Side-chain changes in a nanobody against a bacterial C_GCAxxG_C_C family protein

The target, a bacterial C_GCAxxG_C_C family protein: MINHEEKAHELFKQGYNCAQSVFAAFCDVTGIDFETAIKLTSGFGAGMGGMRDTCGAVTGMFMVADMLYGYTDPQATAEKAAHYATIRKLAEQFREENQSLMCRDLLAFCKKAQQPMERTDAYYAERPCTRLVMDAARLLDNLIAERGLNK

The starting nanobody: QVQLQESGGGLVQAGGSLRLSCAASGTTSNIPYMGWYRQAPGKEREFVATISRFGSITYADSVKGRFTISRDNAKNTVYLQMNSLKPEDTAVYYCAVFRRRQSGLPKLEVYWGQGTQVTVSS

This is the structural model for those sequences.
Amino acid sequence: MINHEEKAHELFKQGYNCAQSVFAAFCDVTGIDFETAIKLTSGFGAGMGGMRDTCGAVTGMFMVADMLYGYTDPQATAEKAAHYATIRKLAEQFREENQSLMCRDLLAFCKKAQQPMERTDAYYAERPCTRLVMDAARLLDNLIAERGLNK
Amino acid sequence: QVQLQESGGGLVQAGGSLRLSCAASGTTSNIPYMGWYRQAPGKEREFVATISRFGSITYADSVKGRFTISRDNAKNTVYLQMNSLKPEDTAVYYCAVFRRRQSGLPKLEVYWGQGTQVTVSS
Repeated sequence: MINHEEKAHELFKQGYNCAQSVFAAFCDVTGIDFETAIKLTSGFGAGMGGMRDTCGAVTGMFMVADMLYGYTDPQATAEKAAHYATIRKLAEQFREENQSLMCRDLLAFCKKAQQPMERTDAYYAERPCTRLVMDAARLLDNLIAERGLNK
Repeated sequence: QVQLQESGGGLVQAGGSLRLSCAASGTTSNIPYMGWYRQAPGKEREFVATISRFGSITYADSVKGRFTISRDNAKNTVYLQMNSLKPEDTAVYYCAVFRRRQSGLPKLEVYWGQGTQVTVSS
């Protein structure tokens, strides 16, 4: 049995994109079957379709939060505001640890961290970038723990 | 309907150990998380540890290295092994079960035990 951080890491190493890896790691919590999870999130890799905009680890994280705490009624303005606040909190936490939400920035940080370690290429090149999916998974587990404090 | 039965609390001297247990019964399908929370007199309830069905574990900083959470999925039971106890660990410890609602859209709901007292003397 492996935790959500390790599950997301393992999926990423198997070749799933960042969004697929984070979202599908939480299938035990969301109840969405694995095939549906990876299909739904497939377009959010590489900063949404390769545009290097919002990181797939971040969008995958948001989609888990959507499934657990999201609103559905377009007229439920209080629920919408609360959910957006949750999403902003996750985003702020991720940015604090990783300095950006944007794939282009995060990829640049990963490439810089790898240059002095070219001789141990695959391990080091993969390790800093896989931290992003693990961080997203950890932040989600923390969010769920915090919701246990809402009495 | 989930019913929680906690056990293992008590009085122990500083540096000692206790093991808490909490068994969930009733409608126990779809329990992705189980955990422990505590409330000292005059303080707000605080997080101690959670564990998912996959074994994903989160600890509060104040207990890392001293407490170990585990669960038995076949028995729907969560455990908290508390070592190197300190007087500041004195609190009522509450078992929590996070259950995914099946009716309607998915929603993660929290169910609470009645709590068990842990007292750590100097």

The site is largely helical. The nanobody's CDR1 and CDR2 loops meet the target's N-terminus, D28, V29 and D141, its framework covers target A145, G148 and L149, and CDR3 reaches toward target M67 and T72. Numbering runs sequentially along each chain, without an antibody scheme.

All structures and binding effects here are computed, not measured. Each mutant is compared with the working design, the best one so far.

1. Binder R100, in CDR3, hydrogen bonds to the backbone of target D28 and rests against V29, T30 and G31. How would R100H change the interaction? Result: it is predicted to weaken it. The mutant cannot be placed reliably on the target, and arginine stays. Histidine may be too short to reach the same backbone.

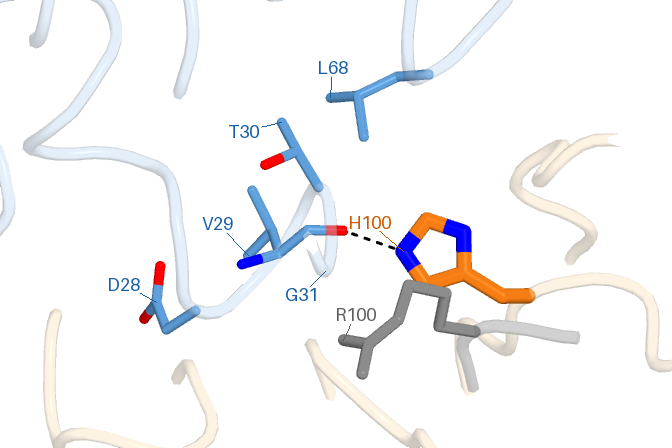
R100H near target D28, V29, T30 and G31, with the old side chain gray, the new one orange and target residues blue. The close-ups each come from a single predicted structure, whose polar contacts are dashed; the description keeps to bonds found in a majority of the models.

2. Binder P32, in CDR1, sits against target V29. What is the net effect of P32I? Result: a predicted net loss in binding. The binding mode becomes uncertain, so proline is kept. Isoleucine is also nonpolar, but it lacks the ring that restrains the backbone and perhaps shapes this loop.

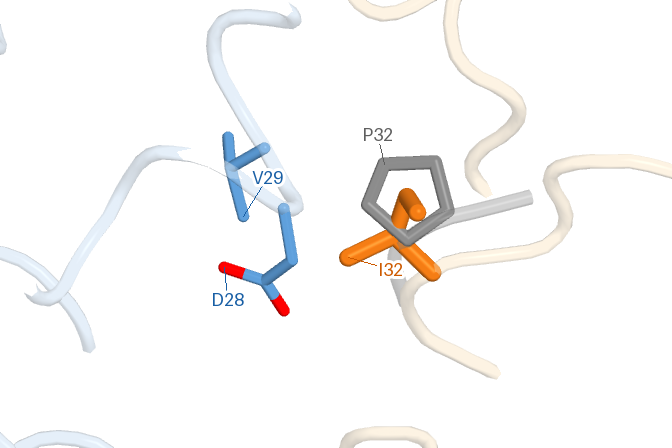
P32I beside target D28 and V29.

3. In CDR3, binder R100 holds the target's D28 backbone, while L105 touches target T72. How does R100L with L105V look for binding? Result: poor, with binding expected to deteriorate. No dependable complex emerges, and neither change is kept. Leucine cannot make arginine's side-chain hydrogen bond, though the valine could also contribute.

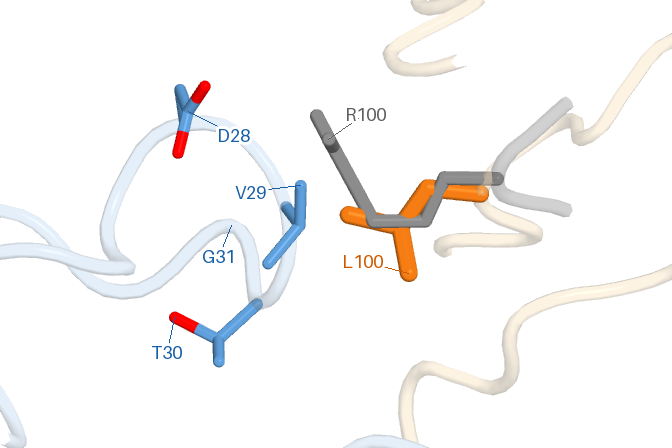
R100L with target D28, V29, T30 and G31.

4. Binder F54, in CDR2, lies against target M1, I2, H4 and D28, and binder L105 against T72. Is F54L with L105P better, worse or a tie? Result: better in the prediction, and both changes enter the working design. L54 touches only D28, while P105 still meets T72. Binder S56 gains a hydrogen bond to target H4, and binder L108 forms a backbone-to-backbone one with target L68. Less bulk in CDR2 or a stiffer CDR3 could be responsible.

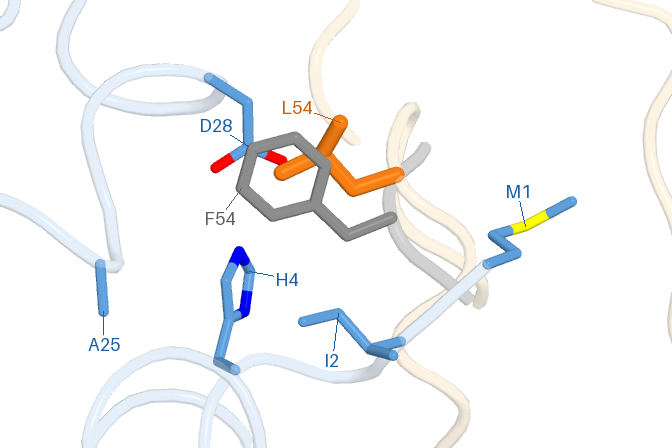
F54L among target M1, I2, H4 and D28.

5. Binder S52, in CDR2, only grazes target H4 and D28. Binder L108, in CDR3, bonds to the L68 backbone and nestles against target L68 and I144. Does S52D with L108F reduce binding? Result: yes, sharply, according to the model. The placement is unreliable, and both changes are dropped. Aspartate might repel target D28, or phenylalanine might crowd leucine's niche.

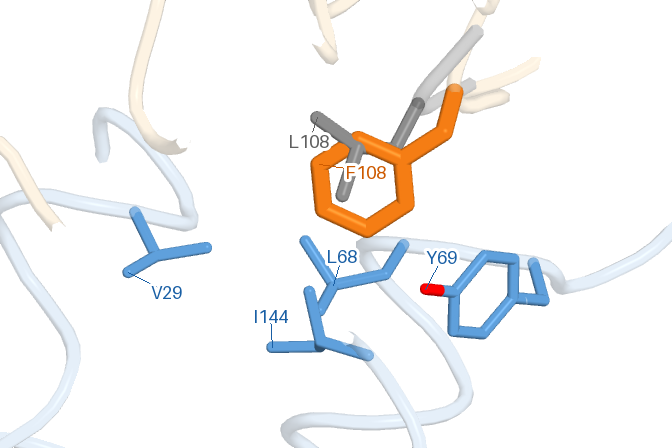
L108F laid onto the earlier design's pose, near target V29, L68, Y69 and I144.

6. Binder Y33, in CDR1, hydrogen bonds to target H4 and D141 and leans on V29 and I144. Binder G55, in CDR2, just brushes target M1. What would Y33A with G55E do to target engagement? Result: probably much weaker engagement. The model settles on no clear arrangement, and the pair is discarded. Losing tyrosine's ring and hydroxyl is a plausible cause, but the glutamate may matter too.

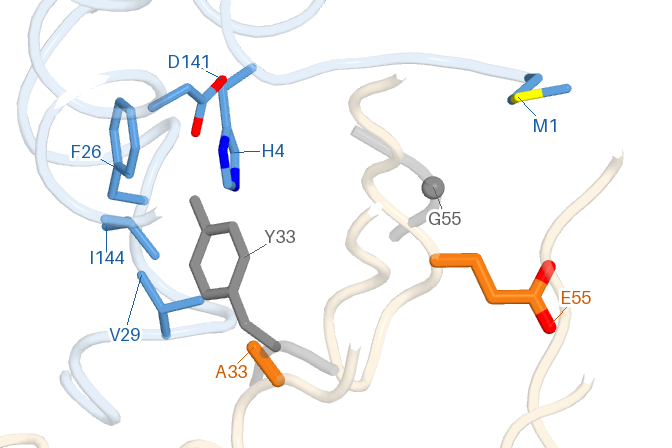
Y33A and G55E with target M1, H4, V29, D141 and I144.

7. Binder T58, in CDR2, makes only faint contact with target D141 and N142. How would T58V change the interaction? Result: it is predicted to strengthen it, and V58 is carried forward. Valine now rests against D141. It keeps threonine's branched shape but swaps the hydroxyl for a methyl, which may be easier to bury where the hydroxyl had no hydrogen bond to the target.

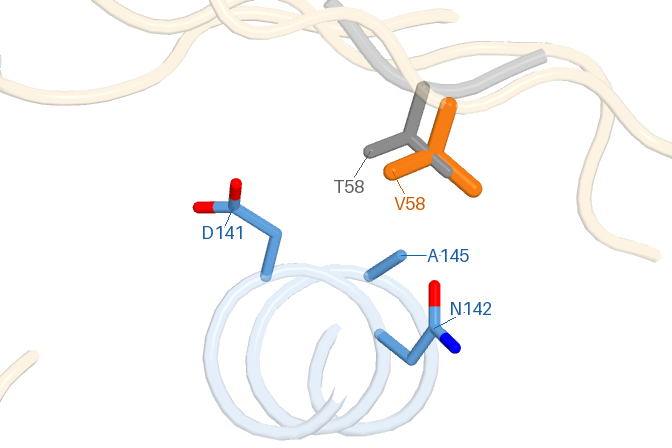
T58V beside target D141, N142 and A145.

8. Binder G55 lies at the fringe of target M1 and N3. What is the net effect of G55P? Result: essentially no net effect on predicted binding, so glycine remains. Proline makes fuller contact with M1, but touching the very end of the target chain apparently adds little.

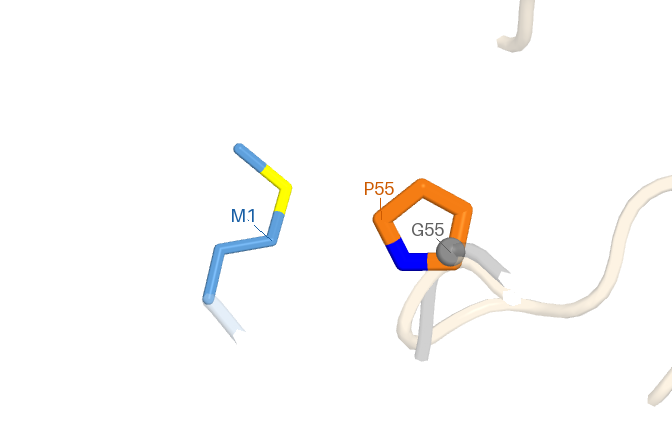
G55P next to target M1.

9. Binder Y33 bonds to target H4 and D141, with its ring against H4, V29 and I144. How does Y33N look for binding? Result: very poor, with a steep predicted decline. The mutant has no convincing position on the target, and tyrosine stays. Asparagine can hydrogen bond, but it is probably too small to fill the space between V29 and I144 while reaching D141.

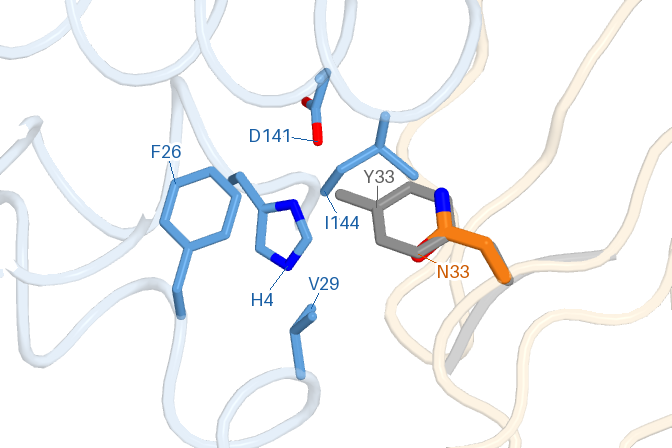
Y33N laid onto the earlier design's pose, among target H4, V29, D141 and I144.

10. Binder K107, in CDR3, skims target M67, L68 and Y69. Is K107F better, worse or a tie? Result: better, as modelled, and F107 joins the working design. The ring settles against all three residues and extends to G70 and Y71. This stretch, where a helix gives way to a loop, is rich in nonpolar and aromatic groups and likely suits a flat ring better than a flexible, charged chain.

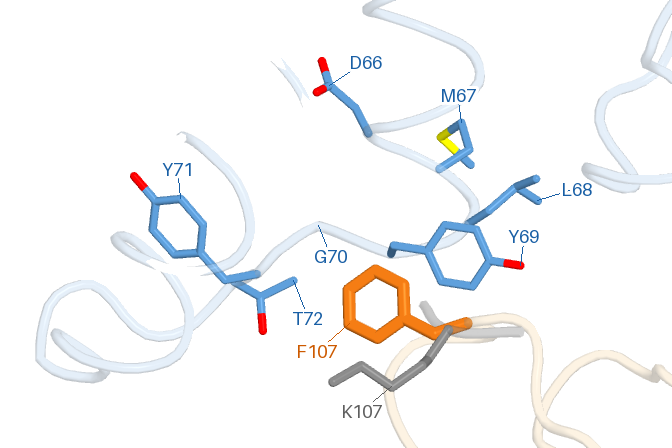
K107F along target M67, L68, Y69, G70 and Y71.

11. Binder S52 is still only marginally in contact with target H4 and D28, while R100 now bonds to the V29 backbone and touches T30. Does S52L with R100Q reduce binding? Result: yes, by a large predicted margin. The complex is poorly defined, and neither change survives. Leucine may be too bulky beside D28, or glutamine may lack arginine's reach and charge. The pair cannot tell us which.

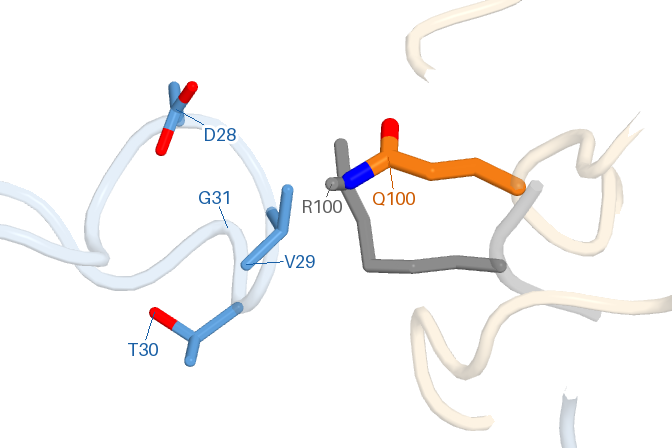
R100Q near target D28, V29, T30 and G31.

12. Binder Y33 still bonds to target H4 and D141, and G55 lies just within reach of M1 and N3. What would Y33F with G55E do to engagement? Result: probably far weaker engagement, so the working design stands. F33 keeps the ring contacts with H4, V29 and I144 but loses both hydrogen bonds, while E55 touches M1. That points toward the missing hydroxyl, although G55E is never tested alone and could share the blame.

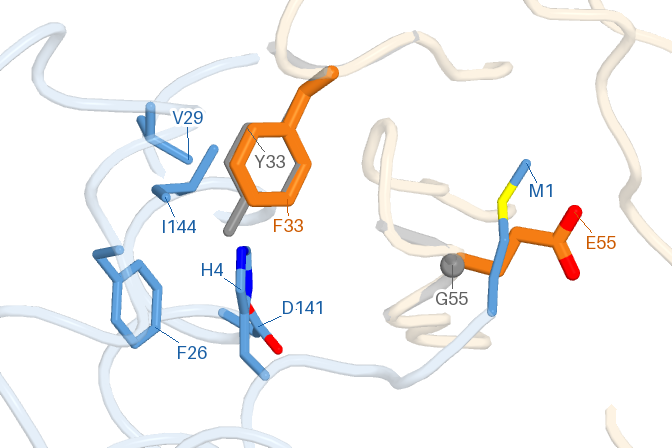
Y33F and G55E with target M1, H4, V29, D141 and I144.

13. Binder L54 rests its side chain on target D28. How would L54G change the interaction? Result: it is predicted to strengthen it greatly, and G54 is adopted. The glycine backbone hydrogen bonds to D28, binder S52 does too, and the backbone of binder I57 bonds to target N3. Binder F98 gains contact with target R147, while Y33 lets go of H4 and R100 loses its contact with T30. Removing the side chain seems to let CDR2 settle closer, giving the acidic D28 polar partners in place of a greasy one.

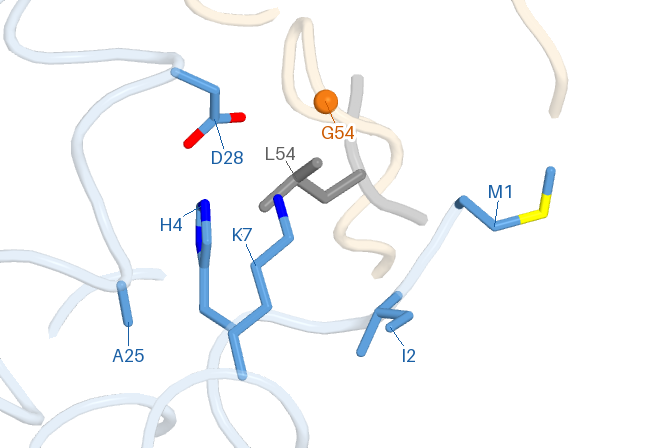
L54G among target M1, I2, H4, K7 and D28.

14. Binder S56, in CDR2, touches target N3 and H4 and hydrogen bonds to D141 and to both the backbone and side chain of H4. What is the net effect of S56A? Result: a net loss in computed binding, so serine is retained. Alanine still touches N3 and H4 but makes none of those hydrogen bonds. Since it differs only by the hydroxyl, that group is the likely source of serine's advantage.

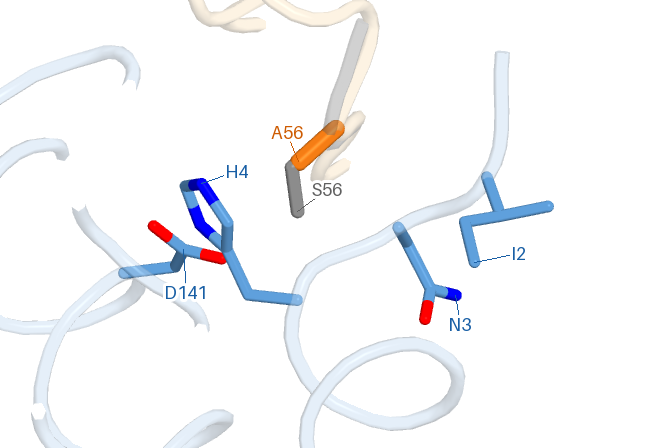
S56A with target N3, H4 and D141.

15. Binder S56 bridges target H4 and D141 through its hydrogen bonds. How does S56N look for binding? Result: very poor, with binding expected to fall steeply. The nanobody can no longer be positioned with any certainty, and serine stays. Asparagine is polar but larger, so together with alanine it suggests that this spot needs a hydrogen-bonding group on a very short side chain.

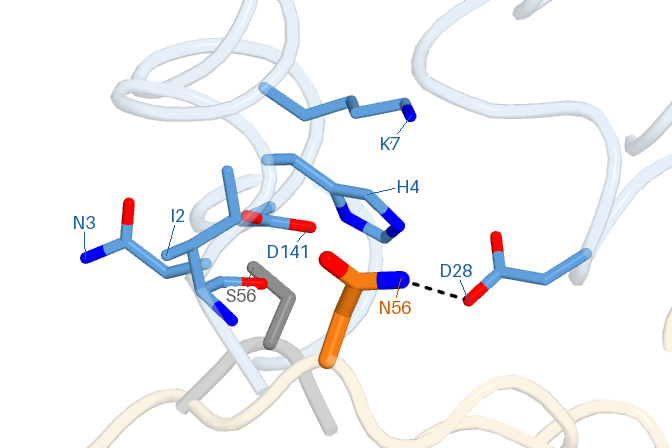
S56N near target N3, H4, D28 and D141.

16. Binder V110, in CDR3, has only a glancing contact with target R147. Is V110T better, worse or a tie? Result: about a tie in the prediction, and valine is kept. Threonine stays just as peripheral to R147, so the added hydroxyl probably has little to act on.

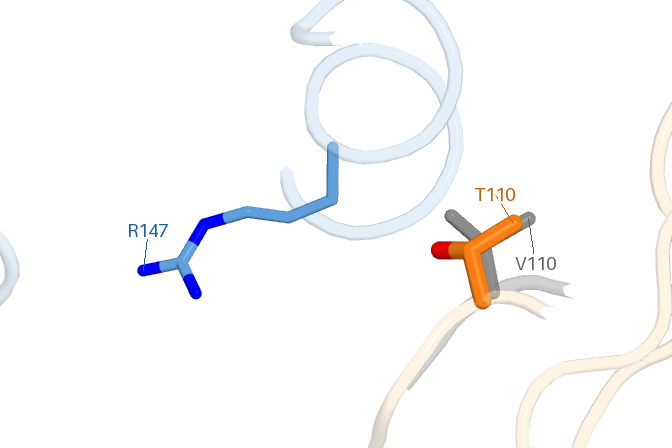
V110T beside target R147.

The best design overall is the one from mutant 13, carrying F54G, T58V, L105P and K107F. Its modelled interface is confident, and its predicted binding is far better than the starting nanobody's.

Its sequence: QVQLQESGGGLVQAGGSLRLSCAASGTTSNIPYMGWYRQAPGKEREFVATISRGGSIVYADSVKGRFTISRDNAKNTVYLQMNSLKPEDTAVYYCAVFRRRQSGPPFLEVYWGQGTQVTVSS

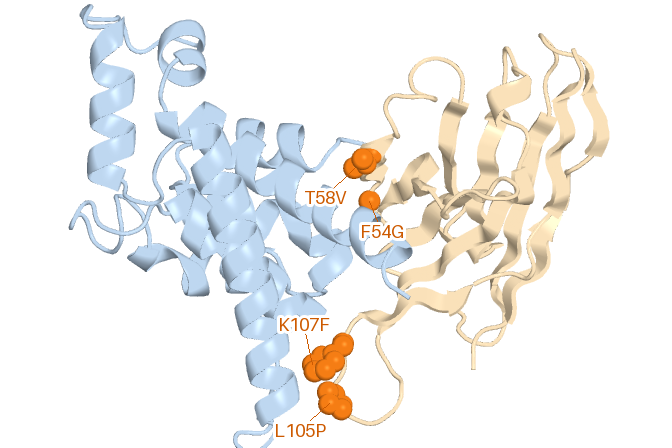
The final complex, with the target pale blue, the binder pale orange and side chains that differ from the start as orange spheres.

What does this target want from a binder? Around target N3, H4, D28 and D141, the predictions favor a compact CDR2 that makes close hydrogen bonds. That means glycine at binder position 54 and serine at 56, with S52 also bonding to D28 and a nonpolar valine at 58. Tyrosine is favored at 33, where its ring meets target V29 and I144 and its hydroxyl reaches D141. Proline at 32 and arginine at 100 help hold the V29 region.

In CDR3, the predictions favor phenylalanine at 107, which ends up against target Y69, G70, Y71 and E79, next to binder L108 and its backbone bond to target L68. P105 is carried along, but its own contribution is never isolated. Binder Y37, F47, F98 and W112 cover the target helix from I144 to L149, though none is varied here.

The predictions argue against a bulky side chain at 54, alanine or asparagine at 56, asparagine at 33, isoleucine at 32 and histidine at 100. Changes at 52 and 108, like G55E, fare badly only in pairs, so the case against each is less certain. At the edges of the interface, G55P and V110T make little predicted difference.